Client: The target is a thioredoxin-like fold domain-containing protein from Chloroflexota: MLPLRVYVSATCTVCKYTYELIERLRTIRPDYPVEVIDLDQDSSKRPAFVFGTPTYVVGETVIALGNPELSTLLAWLDHIARVSI

The starting nanobody, numbered sequentially along its chain, is: EVQLVESGGGLVQPGGSLRLSCTTSTSISRIAIVGWYRQAPGKQRELVASINSAGITLYADSMKGRFTISRDNARNTVFLEMNNLTTEDTAVYYCNALLFSGGEGLGEYWGQGTQVTVSS

Predicted complex (target, then binder):
Amino acid sequence: MLPLRVYVSATCTVCKYTYELIERLRTIRPDYPVEVIDLDQDSSKRPAFVFGTPTYVVGETVIALGNPELSTLLAWLDHIARVSI
Amino acid sequence: EVQLVESGGGLVQPGGSLRLSCTTSTSISRIAIVGWYRQAPGKQRELVASINSAGITLYADSMKGRFTISRDNARNTVFLEMNNLTTEDTAVYYCNALLFSGGEGLGEYWGQGTQVTVSS
């Protein structure tokens, strides 16, 4: 199961809601690996396909730009896991 | 309860293009994920591409660069544009919808399929 990577930054005013969303995701799916990547602490970690924050990524696939609804995020993660096997 | 109707399949020469349509009987904005799958004779059904309610797409690796999935919410339709077709793309193509159902889990619905045949 590829981790969910969530790219954030200090200039991202909505990223406080990003952290809240991630906490809810971890409660519902504690089995799903989640990595939070702060681009202000390590901008060398920015993939070429990440243009803003927050951006939600699995592998090289952007799965959300901005903060998605939790149900939308969960559905997409389950879909990716199912079809990747 | 949900009906999915595929159209746009047919016979095409190698190097040709086709556009498949999947029209849903419910508002597409209520559908979490629409996907195109295909099944060639004697093979397992495989994902081709999928698109979620926010317009985010996923492509199978073998299809990237040749196929494009898109949605038209006003027409409750999801499209698959297939370019540069080869005989290996010959299959029945199925539309699949995953719907939010009652606050938990997803309901899954399949269309009847549309045949795509690539032959010289």

Consultant: All structures and binding effects here are computed estimates, untested by experiment.

Client: The first step is Asn52Asp in the binder's CDR2, where asparagine rests against target Trp76. Is the result predicted to be a worse binder than the start?

Consultant: Yes, far worse. No reliable pose emerges, so the cause is uncertain, though this interface may accommodate a new charge poorly. The starting design remains the parent, the best so far, on which the next step builds.

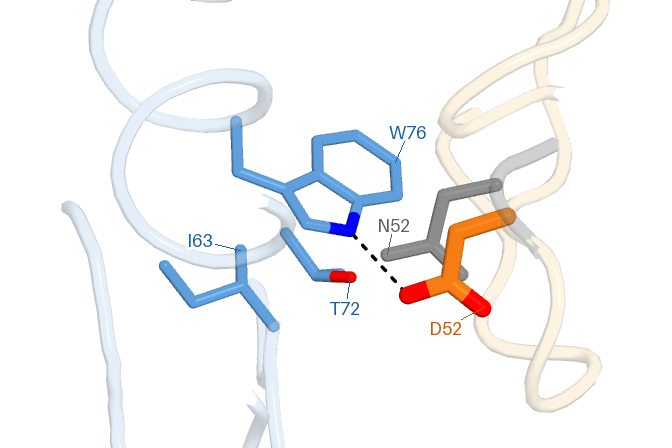
Asn52Asp beside target Ile63, Thr72 and Trp76, with the old side chain gray, the new one orange and target residues blue. Each close-up shows one of several predicted models, with close polar atoms joined by dashes; the description keeps to bonds found in a majority of the models.

Client: Binder Ile33, in CDR1, sits against target Ala75, Trp76 and His79. How would you sort Ile33Met: stronger, weaker or unchanged?

Consultant: Much weaker in the prediction, with no dependable placement. A longer, more flexible side chain may fit this helix less snugly than branched isoleucine.

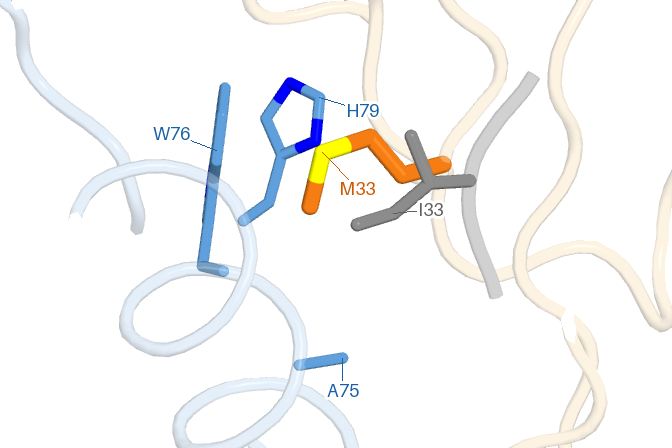
Ile33Met with target Ala75, Trp76 and His79.

Client: Binder Ala32 in CDR1 grazes target Ala75, and Glu108 in CDR3 grazes target Arg82. Could Ala32Asp with Glu108Asp boost affinity?

Consultant: No, the pair is predicted to reduce it. Asp32 still only brushes Ala75, Asp108 has no lasting contact, and binder Phe100 loses target Ser71. The acids apparently find no useful partners here, though their effects cannot be separated.

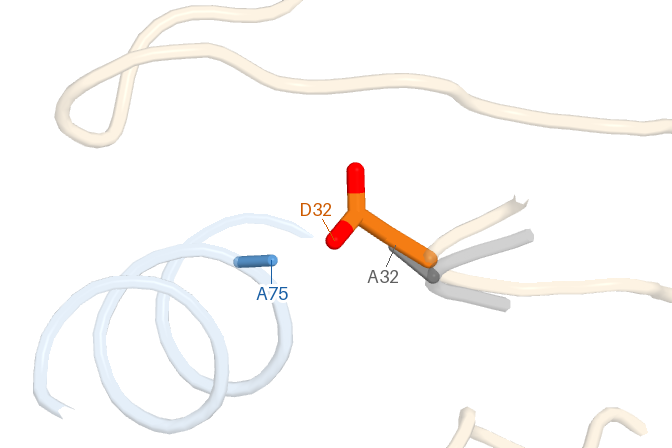
Ala32Asp with target Ala75.

Client: Binder Asn52 and Leu58 in CDR2 lean on target Trp76, while Phe100 in CDR3 meets target Ser71 and Ala75. After Asn52Tyr, Leu58Ile and Phe100Leu, how well does it bind?

Consultant: Far less well, by prediction, and without a convincing pose. Reshaping two neighbors of Trp76 while removing a ring from CDR3 may disturb too much packing.

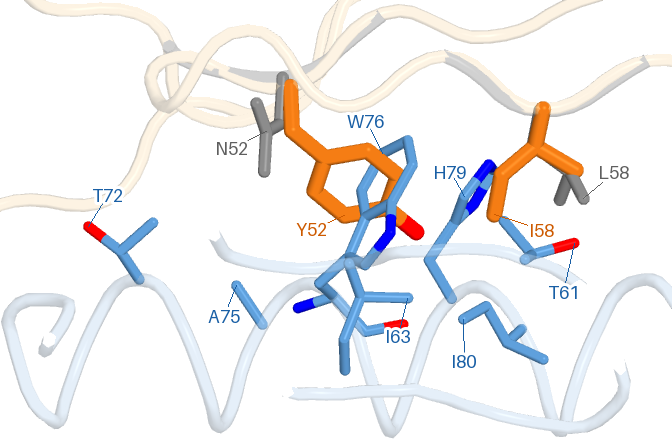
Asn52Tyr and Leu58Ile overlaid on the parent's pose, near target Ile63, Thr72, Trp76 and His79.

Client: Binder Gly102, in CDR3, has no consistent target contact. Does Gly102Leu make a worse binder than the parent?

Consultant: Yes, predicted binding is far worse, and the pose is uncertain. Contacts do not explain this. Glycine's backbone freedom might matter in this version of the loop.

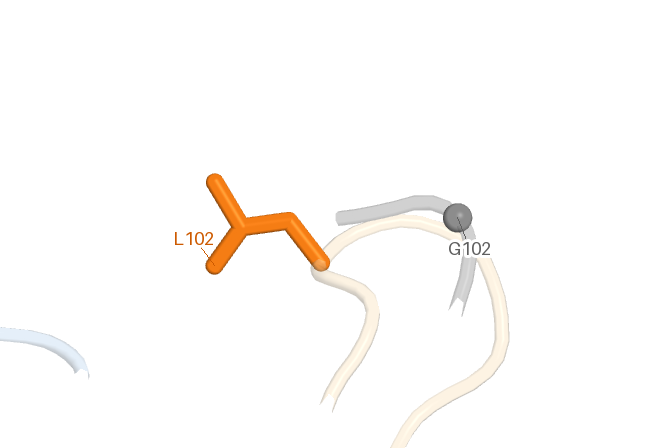
Gly102Leu overlaid on the parent's pose, with no target residue close enough to draw.

Client: Binder Ile33 contacts target Ala75, Trp76 and His79, and Ile56 in CDR2 contacts target Ile63 and Trp76. Is Ile33Leu with Ile56Leu stronger, weaker or unchanged?

Consultant: Much weaker, as modeled, with no trustworthy pose. Leucine keeps the size and hydrophobicity but moves the branch point, suggesting that shape matters at one or both positions.

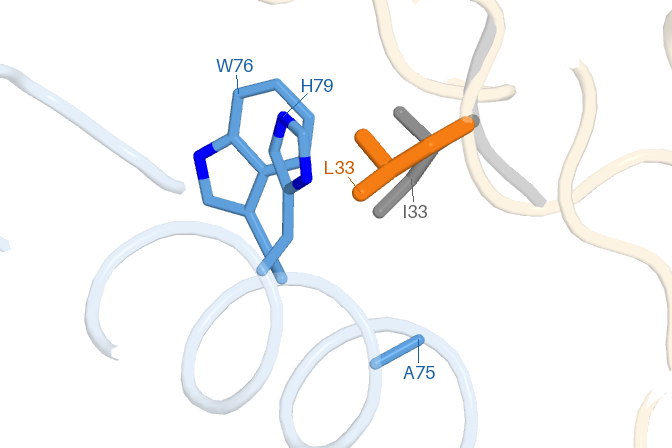
Ile33Leu overlaid on the parent's pose, with target Ala75, Trp76 and His79.

Client: Could Thr57Leu, Phe100Tyr and Leu106Ile boost binding? Thr57 in CDR2 skims target Thr61 and Trp76. In CDR3, Phe100 meets target Ser71 and shares target Ala75 with Leu106.

Consultant: No, they are expected to reduce it sharply. The complex is too uncertain to show new contacts, and no single substitution can be blamed.

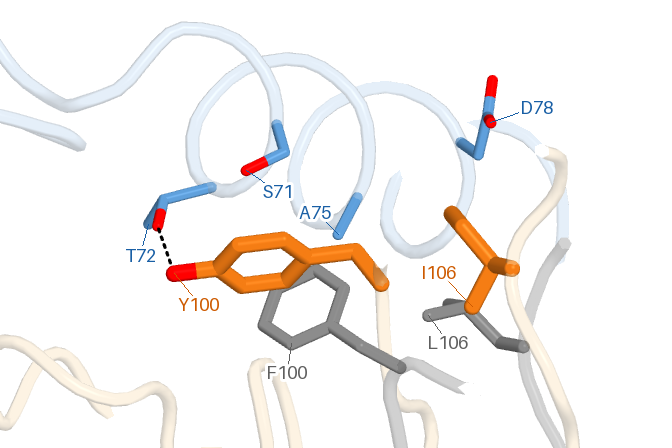
Phe100Tyr and Leu106Ile with target Ser71, Thr72, Ala75 and Asp78.

Client: How does the binder fare after Ile33Pro, Ser53Gly and Leu98Gly? Ile33 lies on the target helix around Trp76, Ser53 in CDR2 brushes target Thr72, and Leu98 in CDR3 brushes target His79 and Arg82.

Consultant: Predicted binding falls steeply, with no settled pose. Proline constrains the backbone while glycines loosen it and remove side chains, so the binding surface may lose its shape.

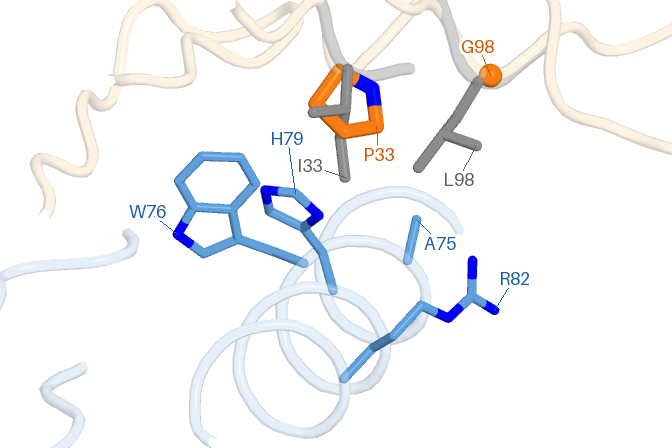
Ile33Pro and Leu98Gly overlaid on the parent's pose, with target Ala75, Trp76, His79 and Arg82.

Client: Is binding worse after Ile33Leu, Ser53His and Leu106Phe? Binder Ile33 and Leu106 both press on the target helix at Ala75, while Ser53 just reaches target Thr72.

Consultant: Yes, far worse in the prediction, which offers no reliable arrangement. Two added rings could crowd the helix, or the altered branching at 33 could be responsible.

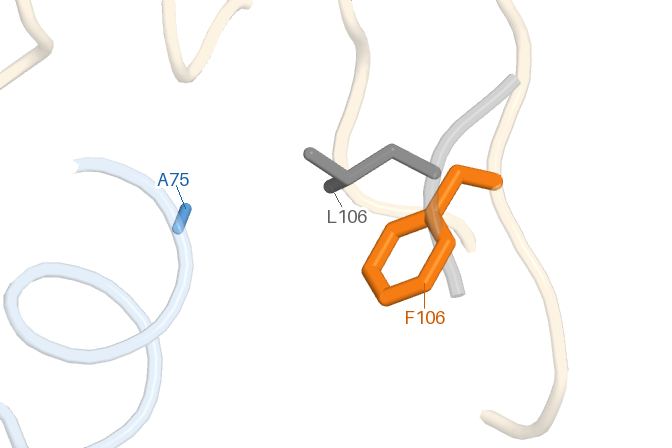
Leu106Phe overlaid on the parent's pose, with target Ala75.

Client: Sort Ala32Thr, Leu58Pro and Phe100Leu together: stronger, weaker or unchanged. Ala32 grazes target Ala75, Leu58 meets target Trp76, and Phe100 covers target Ser71 and Ala75.

Consultant: Much weaker, as computed, with no clear docking position. Proline may distort the backbone near Trp76, and leucine may cover less of the helix than the ring does.

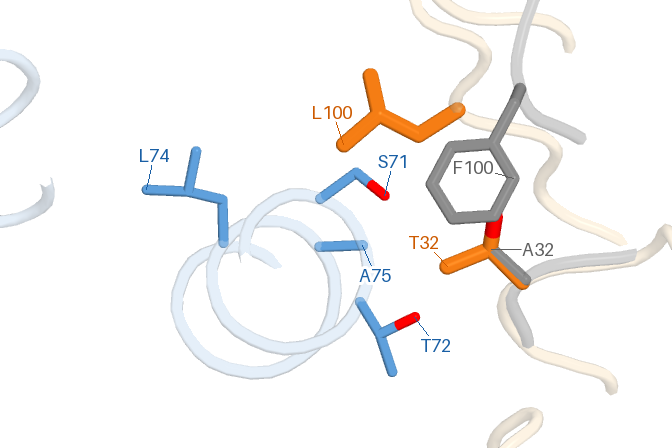
Phe100Leu and Ala32Thr overlaid on the parent's pose, with target Ser71, Thr72, Leu74 and Ala75.

Client: Could Ala32Asp, Phe100Tyr and Gly102Leu boost affinity? Ala32 is at the edge of target Ala75, Phe100 rests on target Ser71 and Ala75, and Gly102 has no regular partner.

Consultant: Yes, predicted binding improves, and this becomes the parent. Asp32 hydrogen-bonds to target Ser71 and Thr72, including the Thr72 backbone, and packs against both and Ala75. Tyr100 adds target Leu74 to the ring's contacts, while Leu102 lightly touches target Ile28 and Leu74. Binder Asn52 now meets Thr72, Ser53 hydrogen-bonds to it, and Ile56 trades target Trp76 for Leu65.

A carboxylate suits the hydroxyls of serine and threonine. Yet each substitution also appears in an earlier losing step, so the benefit probably depends on their combination.

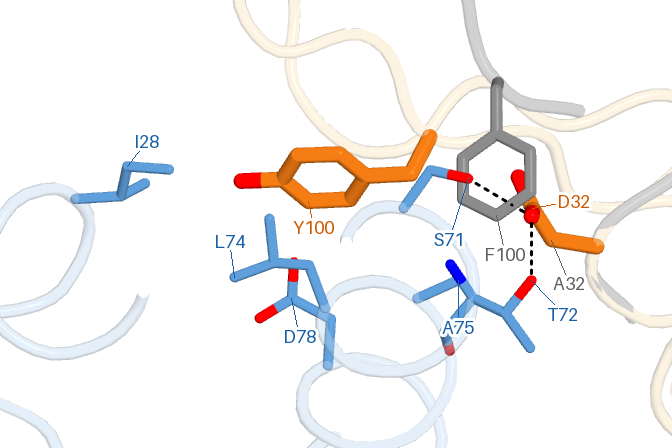
Phe100Tyr and Ala32Asp, with the old binder overlaid on the new pose, near target Ser71, Thr72, Leu74 and Ala75.

Client: In this parent, Leu58 contacts target Trp76, Leu98 target His79, and Leu106 target Ala75 and Arg82. How well does it bind after Leu58Ala, Leu98Phe and Leu106Ile?

Consultant: Far less well, the prediction suggests, and no firm pose appears. Alanine may leave a gap beside Trp76, while the other two may fit the helix poorly.

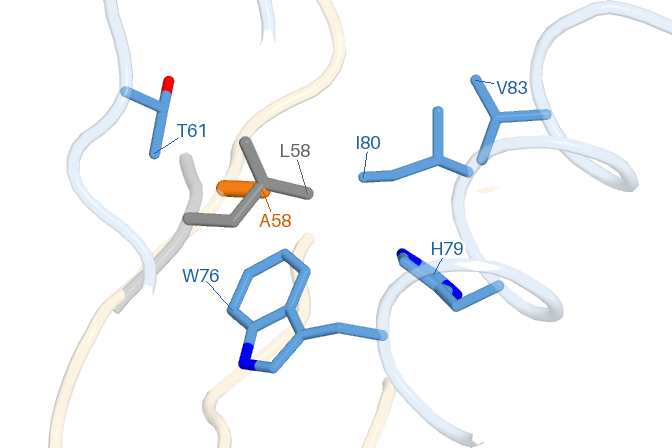
Leu58Ala with target Thr61, Trp76, His79, Ile80 and Val83.

Client: Do Leu58Phe, Leu102Gln and Glu108Tyr make a worse binder? Leu58 adjoins target Trp76, Leu102 skims target Ile28 and Leu74, and Glu108 now forms a salt bridge with target Arg82.

Consultant: Yes, a far worse one is predicted, with its placement unresolved. Tyrosine cannot keep the charge pairing, though added bulk at 58 or polarity at 102 could also contribute.

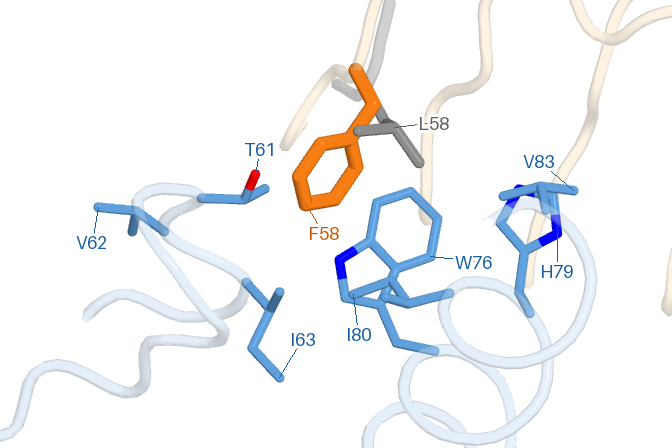
Leu58Phe overlaid on the parent's pose, near target Ile63, Trp76, His79 and Ile80.

Client: Binder Ser29 in CDR1 has no stable contact, and Ser53 hydrogen-bonds to target Thr72. Where does Ser29Leu with Ser53Arg belong: stronger, weaker or unchanged?

Consultant: Stronger, by prediction, and both carry forward into the new parent. Arg53 keeps a hydrogen bond to Thr72 and Leu29 still has no steady partner, so the contacts leave the gain unexplained.

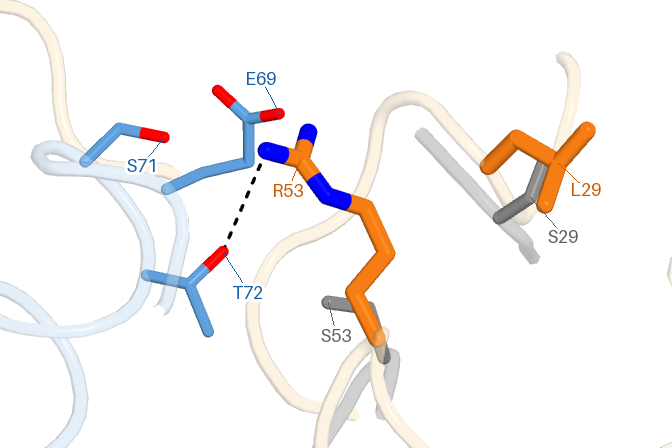
Ser53Arg and Ser29Leu with target Glu69, Ser71 and Thr72.

Client: Could Ile33Met boost binding in this parent, where Ile33 still touches target Ala75, Trp76 and His79?

Consultant: No, modeled binding drops greatly. Met33 keeps Trp76 and His79 but loses Ala75. New packing of binder Leu47 on His79 and Arg53 on target Thr72 does not compensate. Isoleucine's branched shape seems better at spanning the patch.

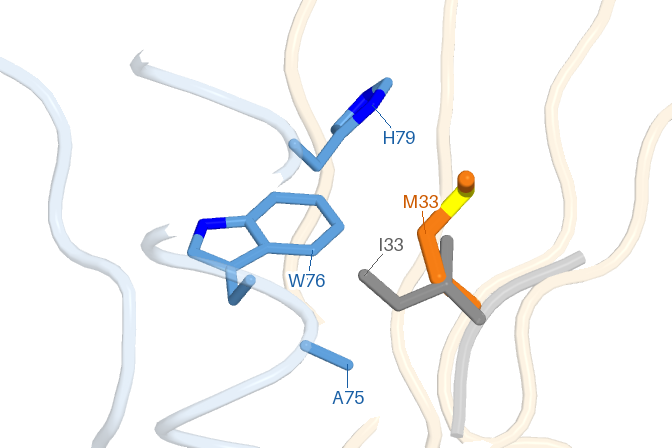
Ile33Met with target Ala75, Trp76 and His79.

Client: How well does it bind after Ile51Val, Ile56Met and Tyr100Leu? Ile51 in CDR2 grazes target Trp76, Ile56 now spans target Ile63, Leu65 and Trp76, and Tyr100 covers target Ser71, Leu74 and Ala75.

Consultant: It is expected to bind far less well, and lacks a credible pose. Weakening the bridge between the target's strand and helix at 56, or losing the ring at 100, could be why.

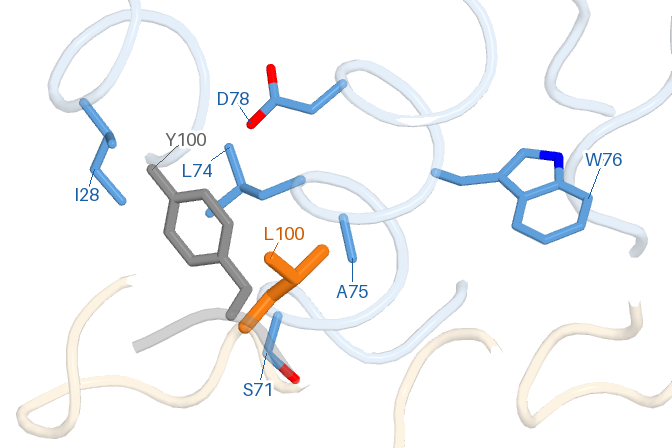
Tyr100Leu overlaid on the parent's pose, near target Ile28, Ser71, Leu74 and Ala75.

Client: Is binding worse with Ile33Tyr, Ile51Gln and Leu58Gln? All three original residues touch target Trp76, Ile51 only faintly, and Ile33 also meets target Ala75 and His79.

Consultant: Yes, far worse as computed, with no dependable complex. A bulky ring and two polar amides probably suit the nonpolar packing around Trp76 poorly.

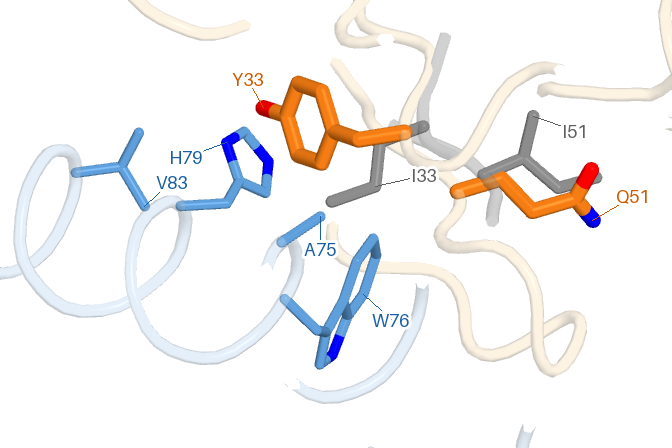
Ile33Tyr and Ile51Gln overlaid on the parent's pose, with target Ala75, Trp76, His79 and Val83.

Client: Binder Asn52 now rests on target Thr72 and Trp76. Is Asn52Asp stronger, weaker or unchanged in this setting?

Consultant: Much stronger in the prediction, and it becomes the parent. Asp52 keeps both contacts and adds a hydrogen bond to Trp76, plausibly through the indole NH. Binder Ile56 also gains target Ala64. The same substitution does badly in the starting design, so the intervening changes may position the carboxylate where it can find a partner.

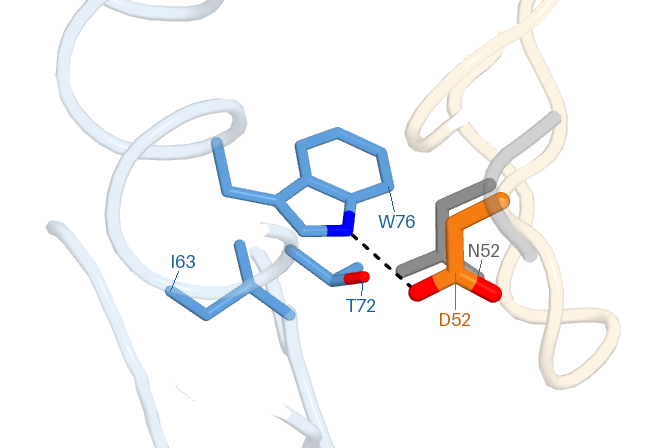
Asn52Asp with target Ile63, Thr72 and Trp76.

Client: Could Ile33Pro alone boost affinity? The isoleucine remains against target Ala75, Trp76 and His79.

Consultant: No, a large loss is predicted, with no secure pose, so the parent stays. Proline lacks isoleucine's reach and backbone NH, which may spoil both packing and local structure.

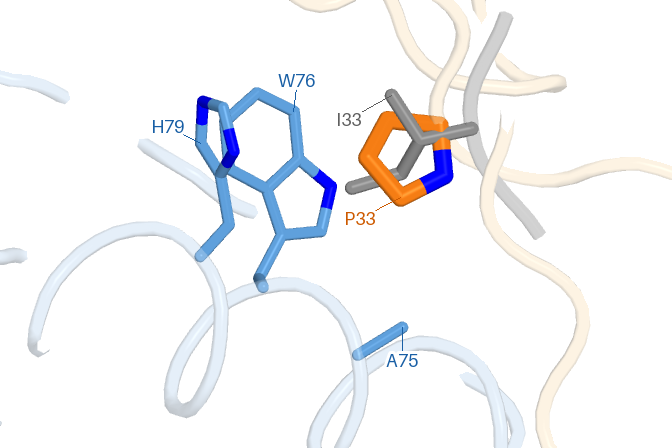
Ile33Pro with target Ala75, Trp76 and His79.

Client: Which design is best overall?

Consultant: The one carrying Ser29Leu, Ala32Asp, Asn52Asp, Ser53Arg, Phe100Tyr and Gly102Leu. It is predicted to bind far better than the start, with a confidently modeled interface: EVQLVESGGGLVQPGGSLRLSCTTSTSILRIDIVGWYRQAPGKQRELVASIDRAGITLYADSMKGRFTISRDNARNTVFLEMNNLTTEDTAVYYCNALLYSLGEGLGEYWGQGTQVTVSS

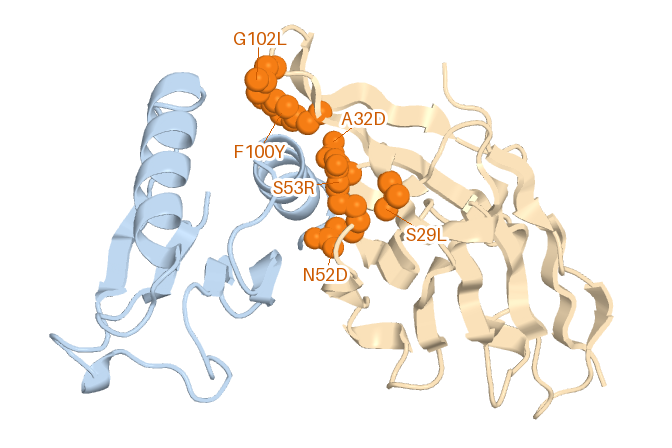
The final complex, with the target pale blue, the binder pale orange and side chains that differ from the start as orange spheres.

Client: What does this target want from a binder?

Consultant: The predictions favor closely fitted hydrophobic side chains around target Ala75, Trp76 and His79. Binder Ile33 is the clearest case, since methionine and proline each lose heavily on their own. Ile56 links Trp76 to the target strand from Ile63 to Leu65, while Leu58, Leu98, Leu106 and aromatic Tyr100 line the helix, and framework Leu47 meets target Val83. Support for these comes only from contacts or combined substitutions.

Around that core, they favor matched polar groups: binder Asp32 with target Ser71 and Thr72, Asp52 with target Trp76, Ser50 hydrogen-bonding to target His79, and Glu108 with target Arg82. Binder Arg53 ends up packed against Thr72.

They argue against replacing Ile33 or reshaping several packing residues together, even conservatively. Context matters too: Asp32, Asp52 and Leu102 all appear in losing variants of the starting design, and are favored only alongside other changes.